Engineer: What surface does this nanobody cover on peptidyl-prolyl cis-trans isomerase C?

The target is: MFKTAAAVHILVKHKEQAEDIIKQLNNGANFGALAKRYSSCPSAKKGGDLGEFKRGQMVPQFDKVAFSGELLVPHLVKTKFGWHVVKVLYRT

The starting binder is: EVQLVESGGGLVQPGRSLTLSCAASGFTFSEFEMGWYRQAPGKQRELVAAILDDDPDYADSVKGRFTISRDNAKNSIYLQMNSLRPEDTALYYCAAIDPDTMRYYWGQGTQVTVSS

Predicted starting complex, target first:
Amino acid sequence: MFKTAAAVHILVKHKEQAEDIIKQLNNGANFGALAKRYSSCPSAKKGGDLGEFKRGQMVPQFDKVAFSGELLVPHLVKTKFGWHVVKVLYRT
Amino acid sequence: EVQLVESGGGLVQPGRSLTLSCAASGFTFSEFEMGWYRQAPGKQRELVAAILDDDPDYADSVKGRFTISRDNAKNSIYLQMNSLRPEDTALYYCAAIDPDTMRYYWGQGTQVTVSS
Repeated sequence: MFKTAAAVHILVKHKEQAEDIIKQLNNGANFGALAKRYSSCPSAKKGGDLGEFKRGQMVPQFDKVAFSGELLVPHLVKTKFGWHVVKVLYRT
Repeated sequence: EVQLVESGGGLVQPGRSLTLSCAASGFTFSEFEMGWYRQAPGKQRELVAAILDDDPDYADSVKGRFTISRDNAKNSIYLQMNSLRPEDTALYYCAAIDPDTMRYYWGQGTQVTVSS
């Protein structure tokens, strides 16, 4: 059972923006560059880095992706803050 | 340091009302999503109500009975609990969600006991 994960994210207001970012990522764009360009979060300056976190520390939608989602691919997640493109880097 | 201090819990009879308060400090209050969670003995912690800006959400079990509200000037959220039932008995936690990290921060909890 994995207890720790690390992820990056990009937060945007509209679903279409997030979907476009996913298309760019699937075509080889750099996640950090897209985060700096498009994300509305302060973490955008660090390429969208969320750091390491333990199971249960994040909101449920993130926790589910972080511990059950496919690694290193973009996932679309909705929160009350907007639409997130999330990429899970590793689990330990 | 993020701090969340709940108050207002107690022992009340079924059908009565209670108001919980949570005072927050150590972060830009207006930017965080705030909420109330509860945990009954032997059960998992569950969402009761959450609010971002003026947009509340409620668990189905409390819709129509509970109201969350937010006062950014006082760095506080409230939970008005009406028509209380024994199954509402739980430790109620204030929660804050950091929009930058998507992490929860938790208070220590305030006990609500609904019993005859």

Analyst: It covers a largely hydrophobic patch around target V59, F62 and H84, and a loop bearing K80 and F81. CDR3 lies across the patch, while all three CDRs meet the loop. The structures and outcomes here are all computed, with none measured. Numbering is sequential along each chain and follows no antibody scheme.

Engineer: What does a step with the binder swaps M102E and Y104S do?

Analyst: M102 rests against target V59, F62, T79, F81 and H84, and Y104 against M58, V59 and P60. Both also make backbone hydrogen bonds. The result is a large predicted loss, with no reliable pose. Burying a charge while shrinking a nearby side chain probably undermines the packing. The starting design stays the incumbent, the best so far and the base for the next step.

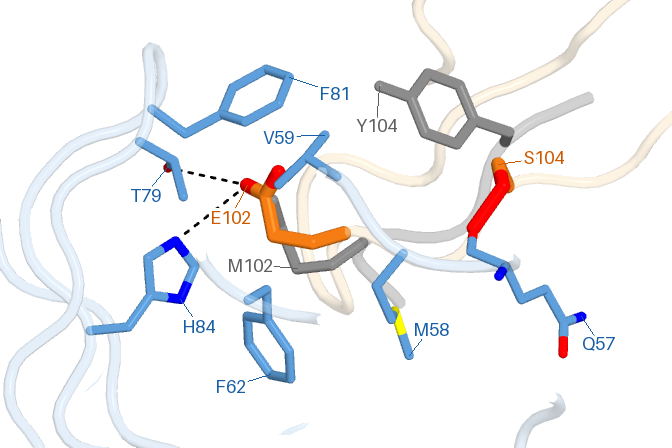
M102E and Y104S near target V59, F62 and F81, with old side chains gray, new ones orange and target residues blue. Here and below, any dashes link polar atoms that lie close in one sampled model; the text follows the consensus of the predictions, so the two can differ.

Engineer: What about E33Y with P99I?

Analyst: E33 touches target K80 and F81, and P99 touches F81. Predicted affinity is far lower, and the binder's placement becomes uncertain. Added bulk may crowd the target loop, or CDR3 may miss proline's rigidity.

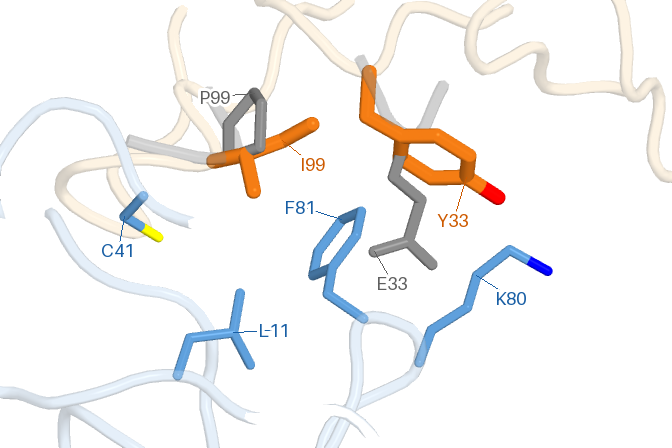
E33Y and P99I with target K80 and F81.

Engineer: And I97V with Y104I?

Analyst: In CDR3, I97 meets target V59 and F81, while Y104 lies along M58, V59 and P60 and bonds to the Q57 backbone. This is a large predicted gain, and both swaps enter the incumbent. The new residues keep those contacts, and binder framework residue Y37 reaches target P60, though binder D100 leaves target S43 and M102 stops packing against V59. Smaller hydrophobic side chains may let the binder settle better, but neither swap can be credited alone.

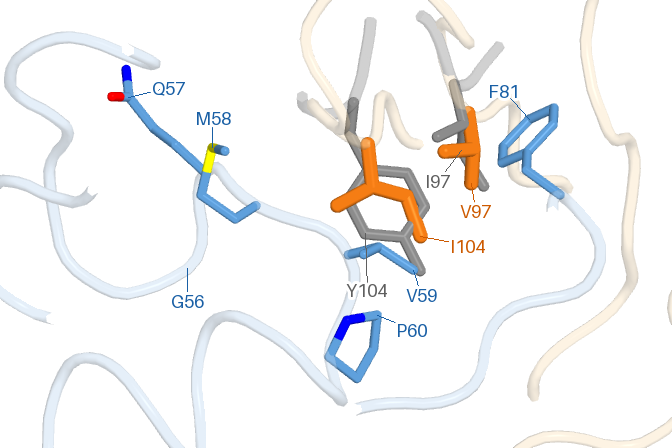
I97V and Y104I with target M58, V59, P60 and F81.

Engineer: How do L52M and P99E fare?

Analyst: L52, in CDR2, leans on target K80 and F81, and P99 on F81. The predicted effect is strongly negative. E99 still meets F81, but M52 has no stable contact, binder D55 loses its bonds to K80, and Y37 leaves target P60. A flexible methionine and a charge beside phenylalanine may loosen the hold on the loop.

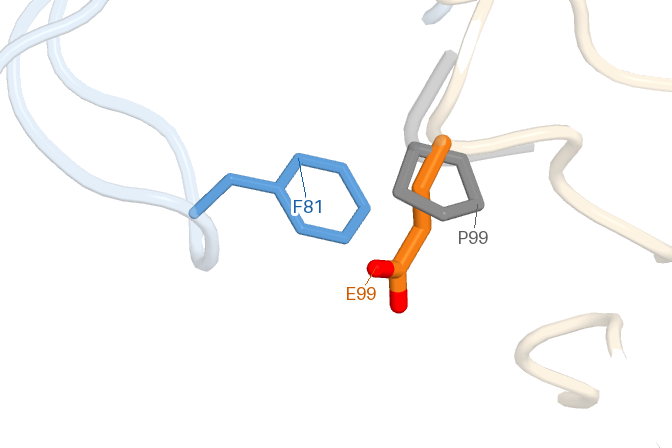
P99E beside target F81.

Engineer: What happens with D57E and V97T?

Analyst: Binder D57 forms a salt bridge with target K80, and V97 touches V59 and F81. The pair is predicted to be harmful. Those contacts all persist, so they do not explain it. Threonine resembles valine in shape, but its hydroxyl may be costly to bury.

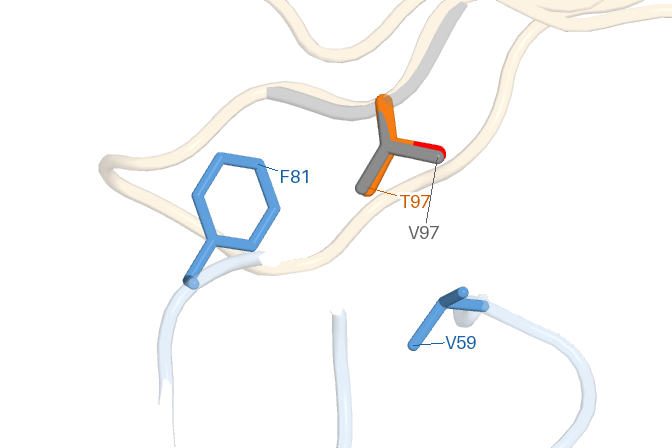
V97T with target V59 and F81.

Engineer: And E31P with M102Y?

Analyst: E31, in CDR1, only grazes target F81. M102 contacts F62, F81 and H84 and bonds to the V59 backbone. This step is predicted to boost binding, and the incumbent takes both swaps. Y102 keeps those contacts and adds target H9, C41 and L50, while P31 stays marginal and binder R103 leaves target M58. The ring plausibly fills the pocket more fully, although a contribution from proline cannot be excluded.

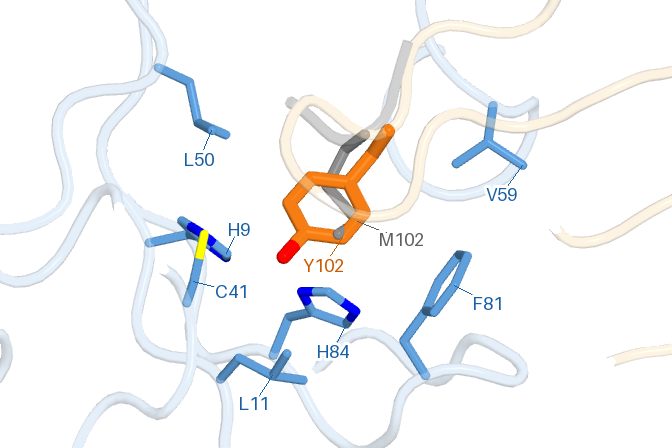
M102Y among target H9, C41, L50, F81 and H84.

Engineer: What do D100S and I104E do?

Analyst: D100 touches target P42. I104 touches M58 and V59 and bonds to the Q57 backbone. Predicted affinity is much lower. S100 retains P42 and binder R103 now leans on Q57, but E104 loses M58 despite keeping the backbone bond. A carboxylate probably suits this nonpolar stretch poorly.

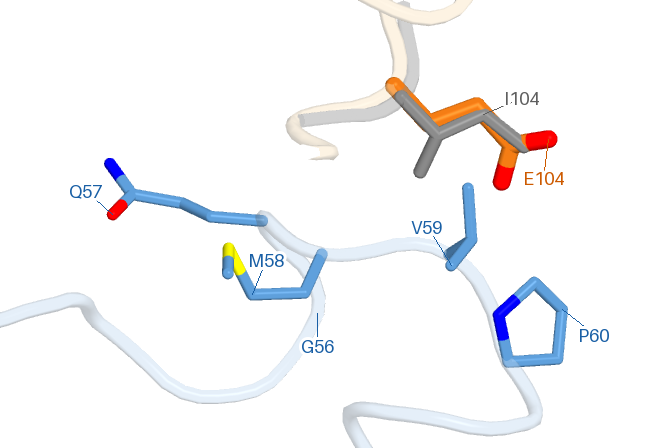
I104E along target Q57, M58 and V59.

Engineer: How about L52Y with Y102L?

Analyst: L52 sits against target K80 and F81, and Y102 spans the pocket from H9 to F81. The swaps are predicted to diminish binding sharply. Y52 keeps its partners and binder R103 regains target M58, but L102 falls short of H9, C41 and L50. The emptier pocket is a likely cause.

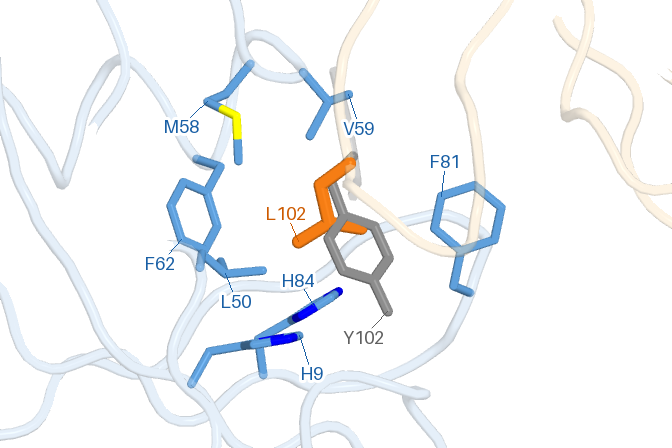
Y102L with target H9, L50, F62 and H84.

Engineer: And L52D with I104L?

Analyst: L52 contacts target K80 and F81, and I104 contacts M58 and V59. A large predicted loss follows, with no dependable pose to inspect. Aspartate's short, charged side chain beside F81 is the more drastic change, but leucine's different branching may matter too.

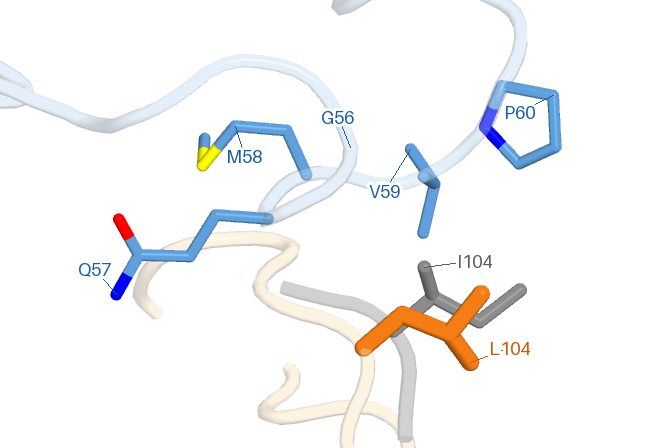
I104L near target M58, V59 and P60.

Engineer: What if L52Y comes with P99A?

Analyst: Both old residues touch target F81, and L52 also touches K80. This is predicted to be very harmful. The new residues keep those contacts, but the salt bridge from binder D57 to K80 disappears. It survives the earlier L52Y step, so tyrosine's bulk may be only part of the reason, with a looser CDR3 contributing.

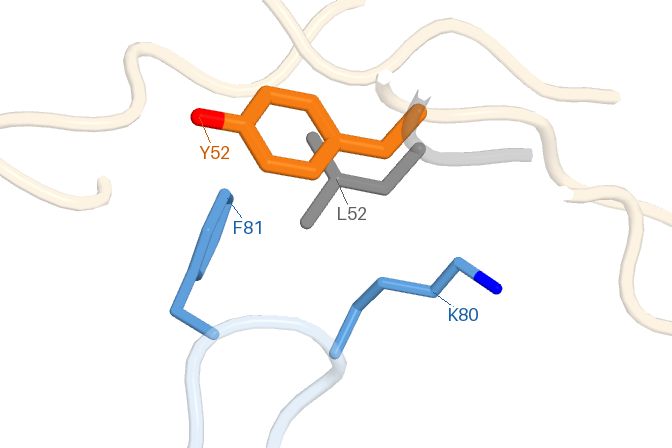
L52Y beside target K80 and F81.

Engineer: What comes of E33M and T101A?

Analyst: E33 lies against target K80 and F81, while T101 brushes target L50 and M58. The predicted effect is heavily negative. M33 keeps both partners and A101 still brushes M58, so the contacts explain little. Removing a negative charge near K80 may weaken the attraction.

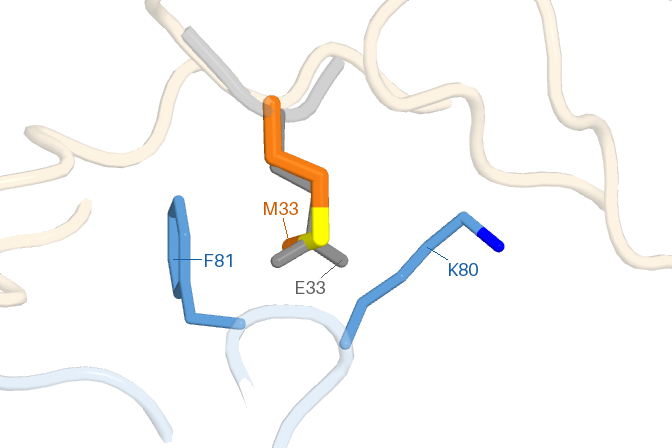
E33M beside target K80 and F81.

Engineer: And Y102M with I104E?

Analyst: Y102 fills the target pocket, and I104 covers M58 and V59. Predicted affinity falls far below the incumbent's. M102 gives up target H9, C41 and L50, and E104 gives up M58. Binder R103 trades its hydrogen bond to target Q57 for packing, and D100 regains its bond to target S43. That bond seems unable to offset the lost hydrophobic contact.

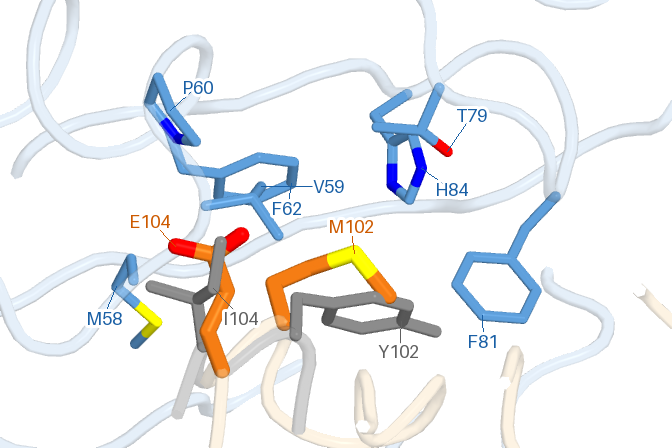
Y102M and I104E with target M58, V59, F62 and F81.

Engineer: How do A50Y and L52W do?

Analyst: Binder A50 scarcely reaches target K80, and L52 meets K80 and F81. They bring a large predicted loss, and no pose can be trusted. Two big rings may be more than the space between CDR2 and the target loop can hold.

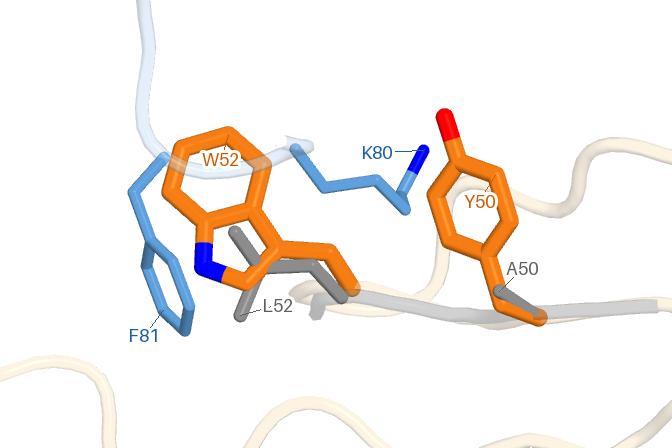
A50Y and L52W near target K80 and F81, laid onto the incumbent's pose.

Engineer: What about L52S with Y102L?

Analyst: L52 rests on target K80 and F81, and Y102 extends to H9, C41 and L50. The step is predicted to diminish binding greatly. S52 loses F81, and L102 loses those pocket contacts. Binder R103 drops its bond to target Q57, though it picks up M58 and I104 picks up P60. Both replacements are probably too small for their sites.

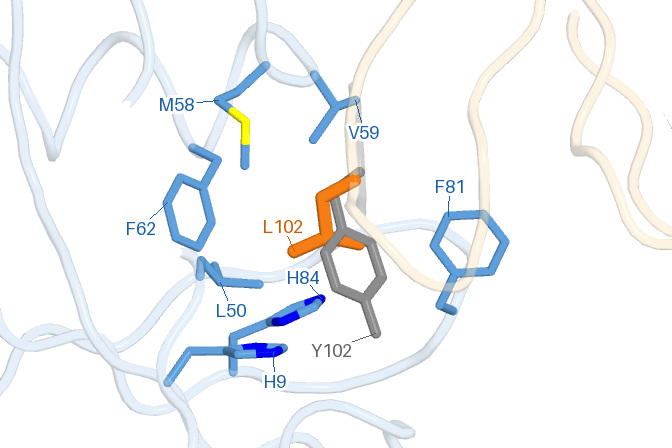
Y102L among target H9, L50, F62 and F81.

Engineer: And D55H with V97T?

Analyst: D55 holds target K80 through a salt bridge and a backbone hydrogen bond, and V97 touches V59 and F81. Predicted affinity is far lower. H55 makes no lasting contact, and T97 loses V59. Among other shifts, binder E33 forms a salt bridge with K80 and I104 leaves target M58. Both steps containing V97T are predicted losses, and the larger one here may reflect the missing D55 bonds.

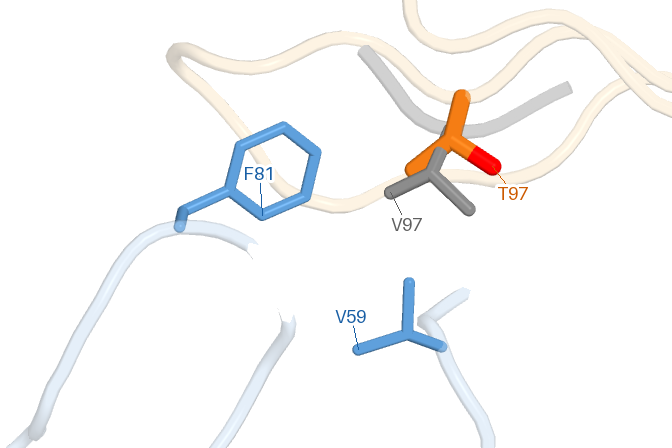
V97T beside target V59 and F81.

Engineer: What do L52E and Y102M do?

Analyst: L52 adjoins target K80 and F81, and Y102 occupies the pocket. The predicted effect is strongly negative. Binder E52 keeps both contacts and R103 regains target M58, but M102 misses H9, C41 and L50, and binder D57 loses its salt bridge to K80. An extra acid may disturb its acidic neighbours while the pocket goes underfilled.

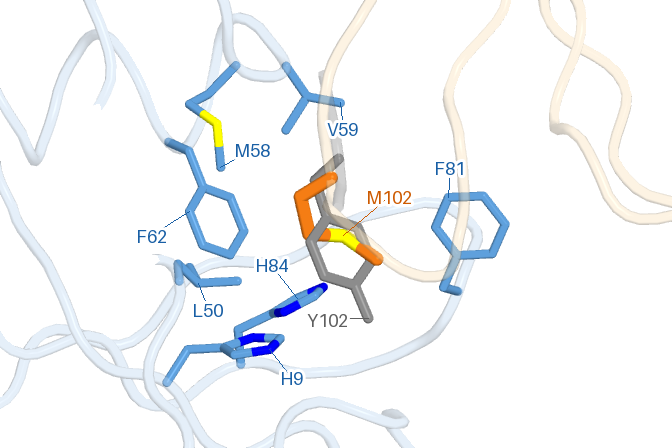
Y102M with target H9, L50, F62 and H84.

Engineer: Which design is best overall?

Analyst: The incumbent carrying E31P, I97V, M102Y and Y104I, a large predicted gain over the start with a confidently modelled interface.

Its sequence is: EVQLVESGGGLVQPGRSLTLSCAASGFTFSPFEMGWYRQAPGKQRELVAAILDDDPDYADSVKGRFTISRDNAKNSIYLQMNSLRPEDTALYYCAAVDPDTYRIYWGQGTQVTVSS

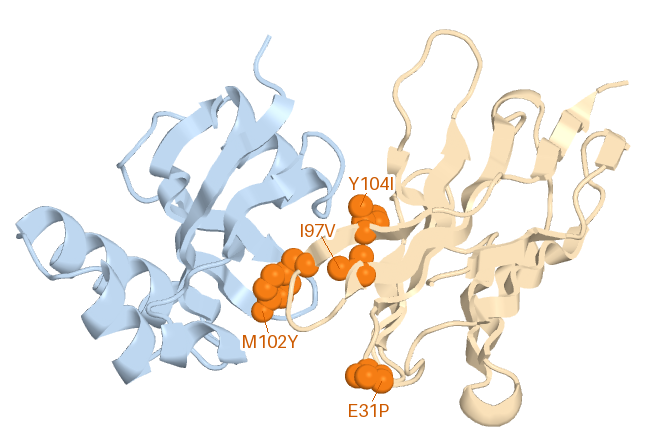
The whole final complex, with the target pale blue, the binder pale orange and the changed side chains as orange spheres.

Engineer: So what does this target want from a binder?

Analyst: Every step pairs two swaps, so single-position preferences are inferences. In CDR3, the predictions favor tyrosine at 102, reaching target H9, C41 and L50 as well as F62, F81 and H84. They favor compact hydrophobic residues nearby: valine at 97 against target V59 and F81, and isoleucine at 104 against M58 and V59. Backbone bonds from binder 102 and 104 to target V59 and Q57 anchor this segment, alongside hydrogen bonds from R103.

Around target K80 and F81, they favor keeping the binder's acidic E33, D55 and D57, with L52 and P99 against the ring. They argue against polar or charged side chains at binder 97, 102 and 104, against shrinking 102, and against replacing L52, since every variant that does so is a large predicted loss.